Antibody variants against a U-box protein from Adineta steineri

The surface this antibody Fv covers on the Adineta steineri U-box domain-containing protein is mostly loop, bordered by a helix. Proline, isoleucine and leucine form a hydrophobic patch beside a tryptophan, with basic residues along one edge.

Target sequence: MENFKSLTCPITLARFIEPVIGSDCHTYERSAIVEWLQKHQTSPMTCQLMSIDSLRPNLAIKNLIDEISEITKTHQNSIPTDITPQIISDRPPPIPPRQSSKSINLDFR

Starting Fv: VH: QITLKESGPTLVKPTQTLTLTCTVSGFSVEPAIINWIRQPPGKALEWLGVITILGTPHYNAAFMSRLTITKDNSKNQVVLTMNNMDPVDTATYYCARLELIDGGFGLAYWGQGTLVTVSS VL: DIQMTQSPSSLSASVGDRVTITCKASQDISSNLAWYQQKPGKAPKLLIYDASSRYTGVPDRFSGSGYGTDFTFTISSLQPEDIATYFCQQNDGPILTFGQGTKLEIK

This is the structural model for those sequences.
């Protein structure tokens, strides 16, 4: 249930590389939330019980990150002449991954 | 009720080290993201640094060589240490909690600030 | 290091006027921008987060917009109690940067 605007980990304050969602419905950088949960058995956001086993990949965010990164690689591999990336399309949200797919149903316009 | 309060000396001589303590209440400092910000009289806000929920500090590059931010979970405090104070460091010093609010970040809770004057 | 260039540095307007303040980031910060109001002798108050979302209790006349590098803060109808200095602030990553502020006065 993460929206496009939540591309930053609340623990590291950095943009996601490997986003995971917890049972608290918050998305974290995997390495950061795992480090927290090795010392605590609670969500850093809600203070309710949460376990490492409850973490799941946030595929919506990961696909978005992979899509934007694919757009960046395409841009680097060609002289940037005419193609303007569509970052805000169908979301109100941008971020990319490694397919030839032009759209991840982005709200990046 | 969520509060933050800055405490420490209000007058410091040039070359001395400033130590300020941010004491928080109404929440645990451990899963909190605490920032230090200063404001010279009549001037803009100047971000100094942050300490994350994992206890990792990040500093403004302009002050990095003089700053240390630490978190004491048992006392519910964050401590700012700034070495080699100079009269240009005269400012009101704030601690503030950075919040994740519905997918975005903001400094939602601020202390009242403490004026630190650096003079000979 | 991300710099925020805020303009204007000062602004004088009449009650009822539409007021616009801008911030420009030195690099793409997505929507990771907040706006603060600071009255003399007081700590800043959060008004807008995530570029366009009003914080709890903030009146409807305050709004924000923008994405990437160019951001706008608007007061739709200026009130006497809006006399303050306004700051933008980027939070794209662990390093935060404030704009230099805009001092707003009533004519």
């Amino acid at each position: 249930m993460e929206n496009f605007k939540s591309l930053t980990c609340p623990i590291t304050l950095a943009r996601f590389i490997e986003p995971v969602i917890g049972s608290d419905c918050h998305t974290y950088e995997r390495s950061a939330i795992v480090e927290w949960l090795q010392k605590h058995q609670t969500s850093p956001m809600t203070c309710q019980l949460m376990s490492i086993d409850s973490l799941r990949p946030n595929l919506a965010i990961k696909n978005l990150i992979d899509e934007i990164s694919e757009i960046t690689k395409t841009h680097q591999n060609s002289i940037p002449t005419d193609i303007t990336p569509q970052i805000i399309s169908d979301r109100p949200p941008p971020i990319p991954p490694r397919q030839s797919s032009k759209s991840i149903n982005l709200d990046f316009r | 009720q969520i509060t933050l309060k800055e405490s420490g000396p209000t007058l410091v001589k040039p070359t001395q080290t400033l130590t300020l303590t941010c004491t928080v209440s109404g929440f645990s400092v451990e899963p909190a993201i605490i920032n230090w910000i200063r404001q010279p009289p009549g001037k803009a806000l100047e971000w100094l640094g942050v300490i994350t929920i994992l206890g990792t500090p990040h500093y403004n590059a302009a002050f990095m060589s003089r700053l240390t931010i630490t978190k004491d979970n048992s006392k519910n405090q964050v401590v700012l240490t700034m070495n080699n104070m100079d009269p240009v460091d005269t400012a009101t010093y704030y601690c503030a909690r950075l919040e994740l609010i519905d997918g975005g970040f903001g400094l939602a809770y601020w202390g009242q600030g403490t004026l630190v004057t650096v003079s000979s | 290091d991300i710099q925020m260039t805020q303009s204007p540095s000062s602004l004088s307007a009449s009650v009822g006027d539409r007021v616009t303040i801008t911030c420009k980031a030195s690099q793409d910060i997505s929507s990771n921008l907040a706006w603060y109001q600071q009255k003399p002798g007081k700590a800043p108050k959060l008004l807008i987060y995530d570029a366009s979302s009003r914080y709890t209790g903030v009146p409807d006349r305050f709004s924000g917009s923008g994405y990437g590098t160019d951001f706008t803060f608007t007061i739709s109808s200026l009130q006497p109690e809006d006399i303050a200095t306004y700051f933008c602030q980027q939070n794209d990553g662990p390093i935060l940067t404030f704009g230099q502020g805009t001092k707003l006065e009533i004519k």

All structures and binding outcomes here are predictions, with no measurements behind them. Numbering is sequential along each chain. HC and LC mark the antibody's heavy and light chains, and unprefixed residues belong to the target.

At the start, HC E30, HC P31, HC I53 and HC L54 gather around target W36. HC I33, HC L98, HC F105 and LC P94 surround L13, while LC D50 and LC D92 form salt bridges with K5 and R15, respectively. Each step modifies the current lead, initially this Fv.

We begin with HC P31W/LC I29Q/LC S52D. HC P31, in CDR-H1, rests against W36 and P44, LC I29 grazes R15, and LC S52 has no consistent contact. The variant scores below the starting Fv and is set aside. It cannot be placed reliably on the target. Tryptophan may be too bulky for the proline's place, but the three effects cannot be separated.

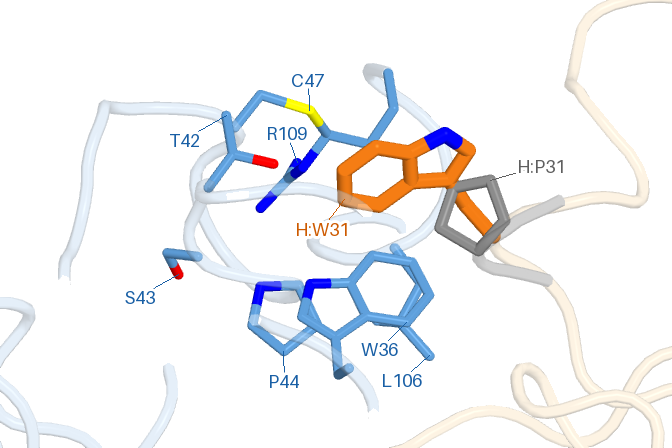
HC P31W near target W36 and P44, with the old side chain gray, the new one orange and target residues blue. Here and below, any dashes link polar atoms that lie close in one sampled model; the description keeps to bonds found in a majority of the models.

Next, LC S31Q replaces a CDR-L1 serine that only brushes K5. This change is expected to help, and the variant becomes the current lead. Glutamine hydrogen-bonds to the F4 backbone, while the pose shifts and loses the hydrogen bonds from LC S30 to R15 and LC G93 to L13. A larger side chain probably reaches the target's N-terminal loop more easily.

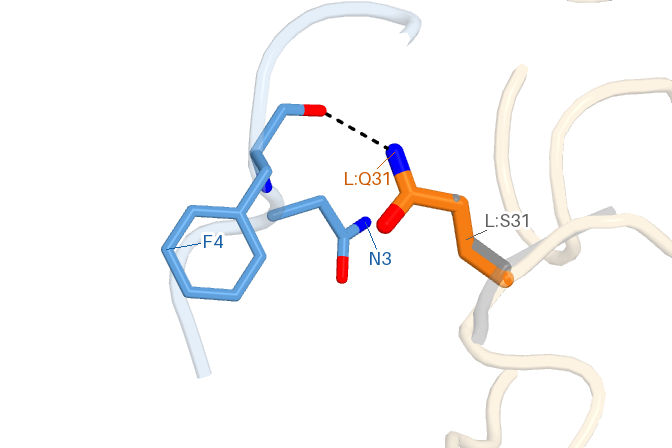
LC S31Q beside target N3 and F4, with the old binder overlaid on the new pose.

HC P31G removes the proline ring lying against W36 and P44. The calculation strongly disfavors it. Glycine hardly reaches either residue, and HC I53 also loses P44 as the Fv moves. Proline likely supplies both a compact nonpolar surface and a backbone restraint that glycine lacks.

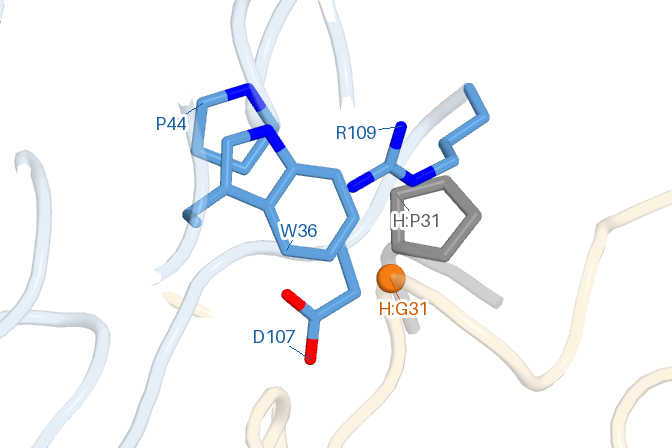
HC P31G next to target W36 and P44.

In CDR-L3, LC D92L replaces the aspartate paired with R15. This variant is predicted to bind more weakly than the current lead. The salt bridge disappears and HC I53 slips off P44, although new hydrogen bonds join the LC L92 backbone to T8 and LC Q31 to the K5 backbone. These apparently cannot make up for leaving the arginine without its countercharge.

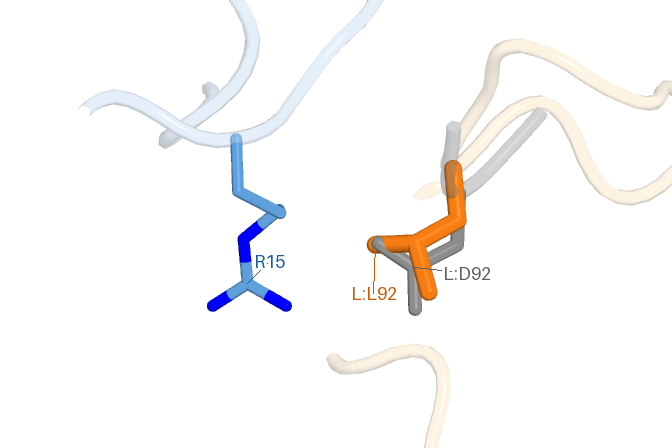
LC D92L and target R15, with the old binder overlaid on the new pose.

The following step is HC I33L/HC L54Y/LC Q27G. HC I33 touches L13, HC L54 nestles among I11, A32, E35 and W36, and LC Q27 skims K102. The combination is predicted to be very damaging, and no dependable pose emerges. Tyrosine might crowd the helix, though either other change could contribute.

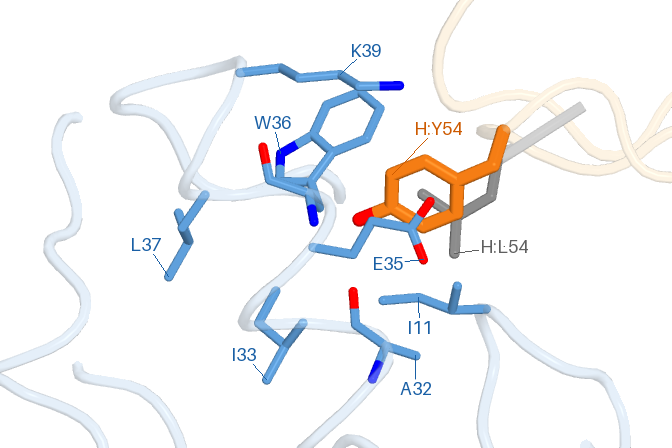
HC L54Y superposed on the earlier pose, near target I11, A32, E35 and W36.

HC F105S exchanges the CDR-H3 ring that covers T8, P10 and L13 for a small hydroxyl side chain. It scores far below the current lead. Serine keeps no stable contact and the pose moves, suggesting that this patch needs a broad hydrophobic cover.

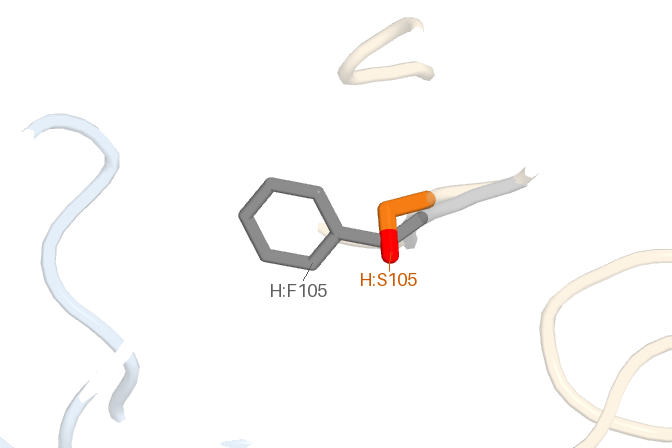
HC F105S, with the old binder overlaid on the new pose.

HC P31I/HC T52F/LC D50Y alters three loops. In the current lead, the proline meets W36 and P44, the threonine lies against L13, and the aspartate now just grazes N3. Together the changes are expected to hurt badly. The modelled placement is too uncertain to show why, although larger side chains could overfill a close-fitting interface.

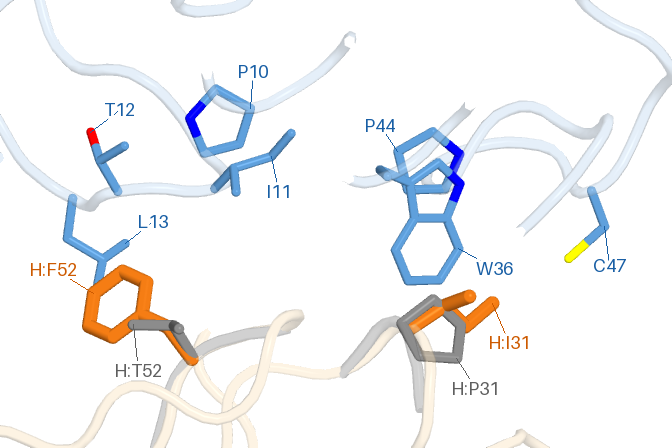
HC T52F and HC P31I superposed on the earlier pose, near target L13, W36 and P44.

With HC E30R/HC L98N/LC D92Y, the residues replaced are a glutamate that leans on W36 and hydrogen-bonds to H40, a leucine touching L13, and the acidic partner of R15. Predicted binding is much weaker, with no trustworthy pose. Losing the R15 salt bridge plausibly contributes, as with LC D92L, but the charge reversal and the polar amide beside L13 are also suspects.

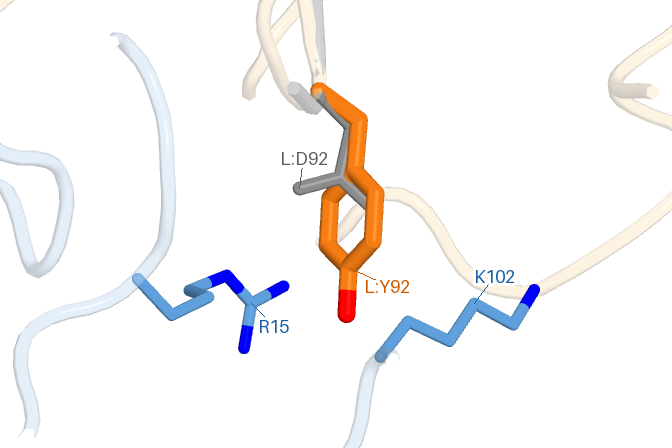
LC D92Y superposed on the earlier pose, near target R15 and K102.

Then comes HC I33T/HC E99V/LC L96M. Of the old residues, only HC I33 makes a persistent contact, with L13. The calculation favors this set, which joins LC S31Q in the current lead. Threonine still meets L13, methionine just reaches it, and valine has no regular target partner, while HC F105 loses L13 in the adjusted pose. These contacts do not explain the gain, and no single change can take the credit.

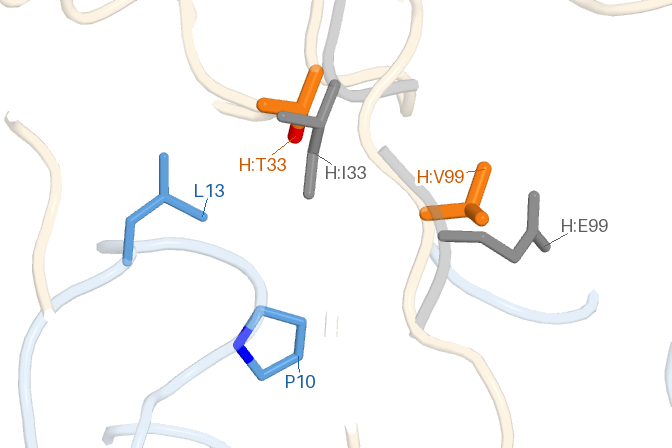
HC I33T and HC E99V with target P10 and L13.

HC L54I/LC G93S/LC P94E changes the leucine between I11 and the helix, along with a glycine that brushes L13 and a proline that sits against it. The result scores far below the current lead. Isoleucine retains I11 but loses A32, E35 and W36. LC E94 keeps contact with L13 and adds a backbone hydrogen bond to it, HC F105 regains L13, and the LC D92 backbone bonds to T8. Lost helix packing may outweigh those gains, though a charge beside L13 could also be costly.

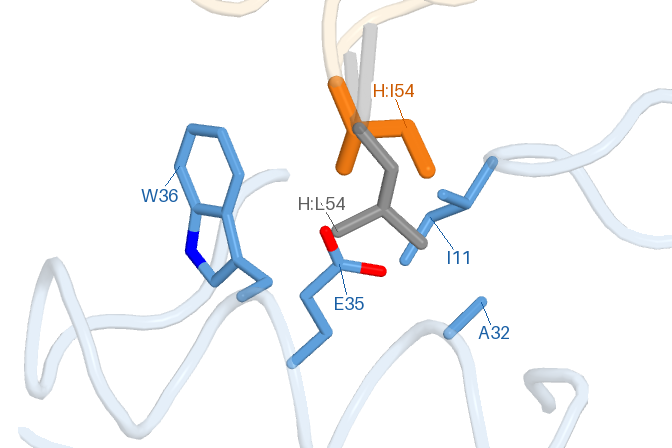
HC L54I with target I11, A32, E35 and W36.

HC I53Y puts an aromatic ring in CDR-H2, where isoleucine fits among I11, W36 and P44. On its own, this change is predicted to be severely damaging. The Fv has no convincing placement, and the simplest inference is that tyrosine is too large for the space.

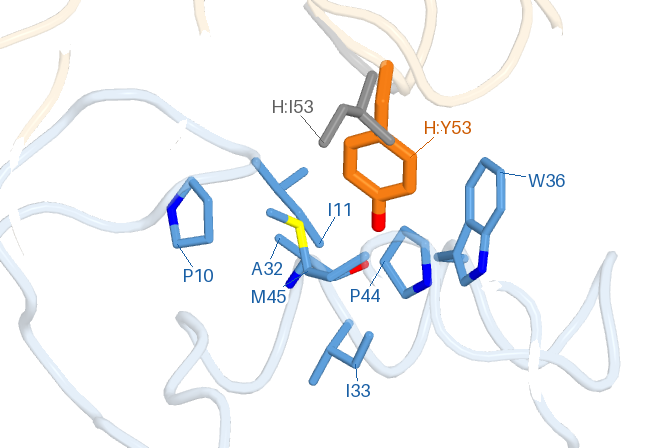
HC I53Y superposed on the earlier pose, near target I11, W36 and P44.

HC D102E lengthens a CDR-H3 aspartate that forms a salt bridge with K5 in the current lead. It is predicted to be tolerated, with no clear advantage, so aspartate stays. Glutamate makes no lasting contact in the shifted pose, which suggests that this salt bridge contributes little.

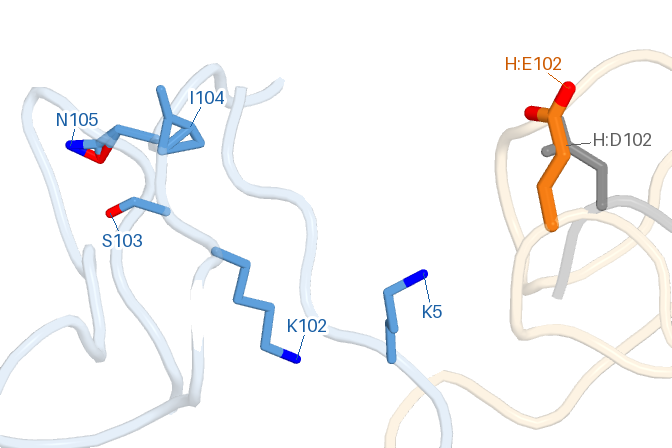
HC D102E with target K5 and K102.

HC L98I moves the branch point of a side chain in contact with L13. The change is disfavored by the calculation. Isoleucine no longer holds against the target, and HC T52 also loses L13, although HC F105 regains it. Since both isomers are hydrophobic, leucine's shape is probably what matters.

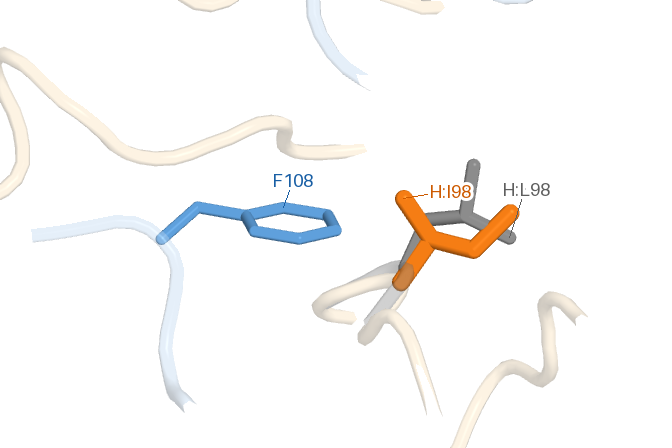
HC L98I and target F108, with the old binder overlaid on the new pose.

LC Q31V replaces the glutamine that lies against F4 and hydrogen-bonds to its backbone. The variant scores about level with the current lead, and glutamine is retained. Valine contacts F4 and K5, and the LC D28 backbone gains a hydrogen bond to R15. The glutamine's hydrogen bond therefore looks replaceable when other contacts compensate.

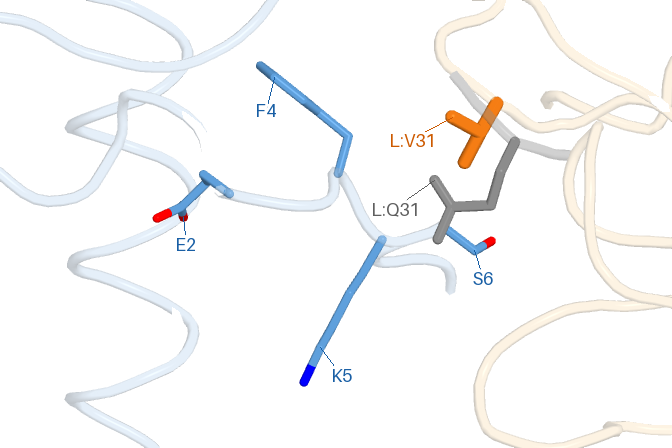
LC Q31V beside target F4 and K5.

HC I53V/LC S30E/LC P94I involves the isoleucine among I11, W36 and P44, a serine lightly touching R15, and the proline against L13. This combination is expected to hurt greatly. Valine keeps I11 and W36 but loses P44, glutamate forms a salt bridge with R15, and LC I94 still meets L13. The new charge pair seemingly cannot offset reduced packing or the loss of proline's rigidity, though none of these effects is isolated.

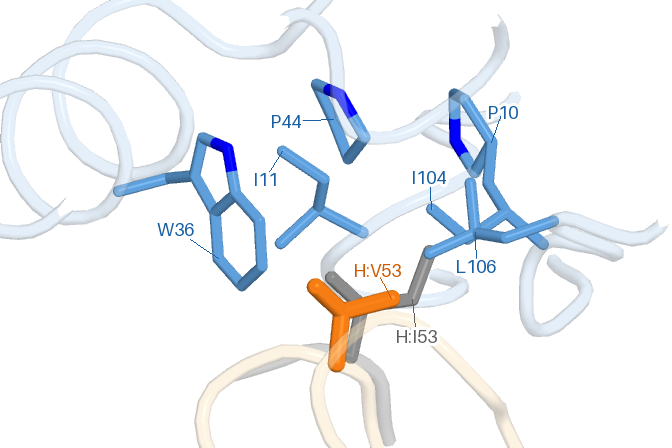
HC I53V near target I11, W36 and P44, with the old binder overlaid on the new pose.

The best design of the series carries HC I33T/HC E99V/LC S31Q/LC L96M and is predicted to bind far more tightly than the starting Fv.

Its sequence: VH: QITLKESGPTLVKPTQTLTLTCTVSGFSVEPATINWIRQPPGKALEWLGVITILGTPHYNAAFMSRLTITKDNSKNQVVLTMNNMDPVDTATYYCARLVLIDGGFGLAYWGQGTLVTVSS VL: DIQMTQSPSSLSASVGDRVTITCKASQDISQNLAWYQQKPGKAPKLLIYDASSRYTGVPDRFSGSGYGTDFTFTISSLQPEDIATYFCQQNDGPIMTFGQGTKLEIK

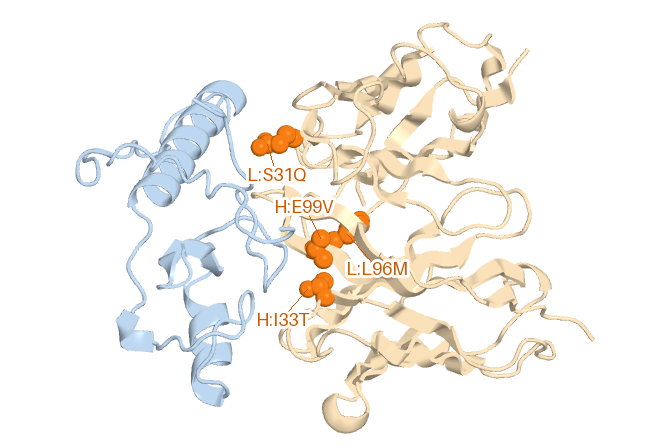
The whole final complex, with the target pale blue, the binder pale orange and side chains that differ from the start as orange spheres.

Around target W36, the predictions favor compact nonpolar side chains: proline at HC 31, isoleucine at HC 53 and, on evidence from combined changes only, leucine at HC 54. The stretch from T8 to L13 is best served by phenylalanine at HC 105 and leucine at HC 98. HC T33, HC T52 and LC P94 also enclose L13, while HC L100 covers P10 and M45.

At the edges, the predictions favor an acid at LC 92 facing R15, and glutamine or valine at LC 31 to reach F4. HC E30 keeps its hydrogen bond to H40, and either acid is tolerated at HC 102. The calculations argue against new aromatic bulk in the contacting parts of CDR-H1 and CDR-H2, against stripping HC P31 or HC F105 to a small residue, and against treating leucine and isoleucine as interchangeable. An extra hydrogen bond or salt bridge is not expected to rescue a design that loses its hydrophobic fit.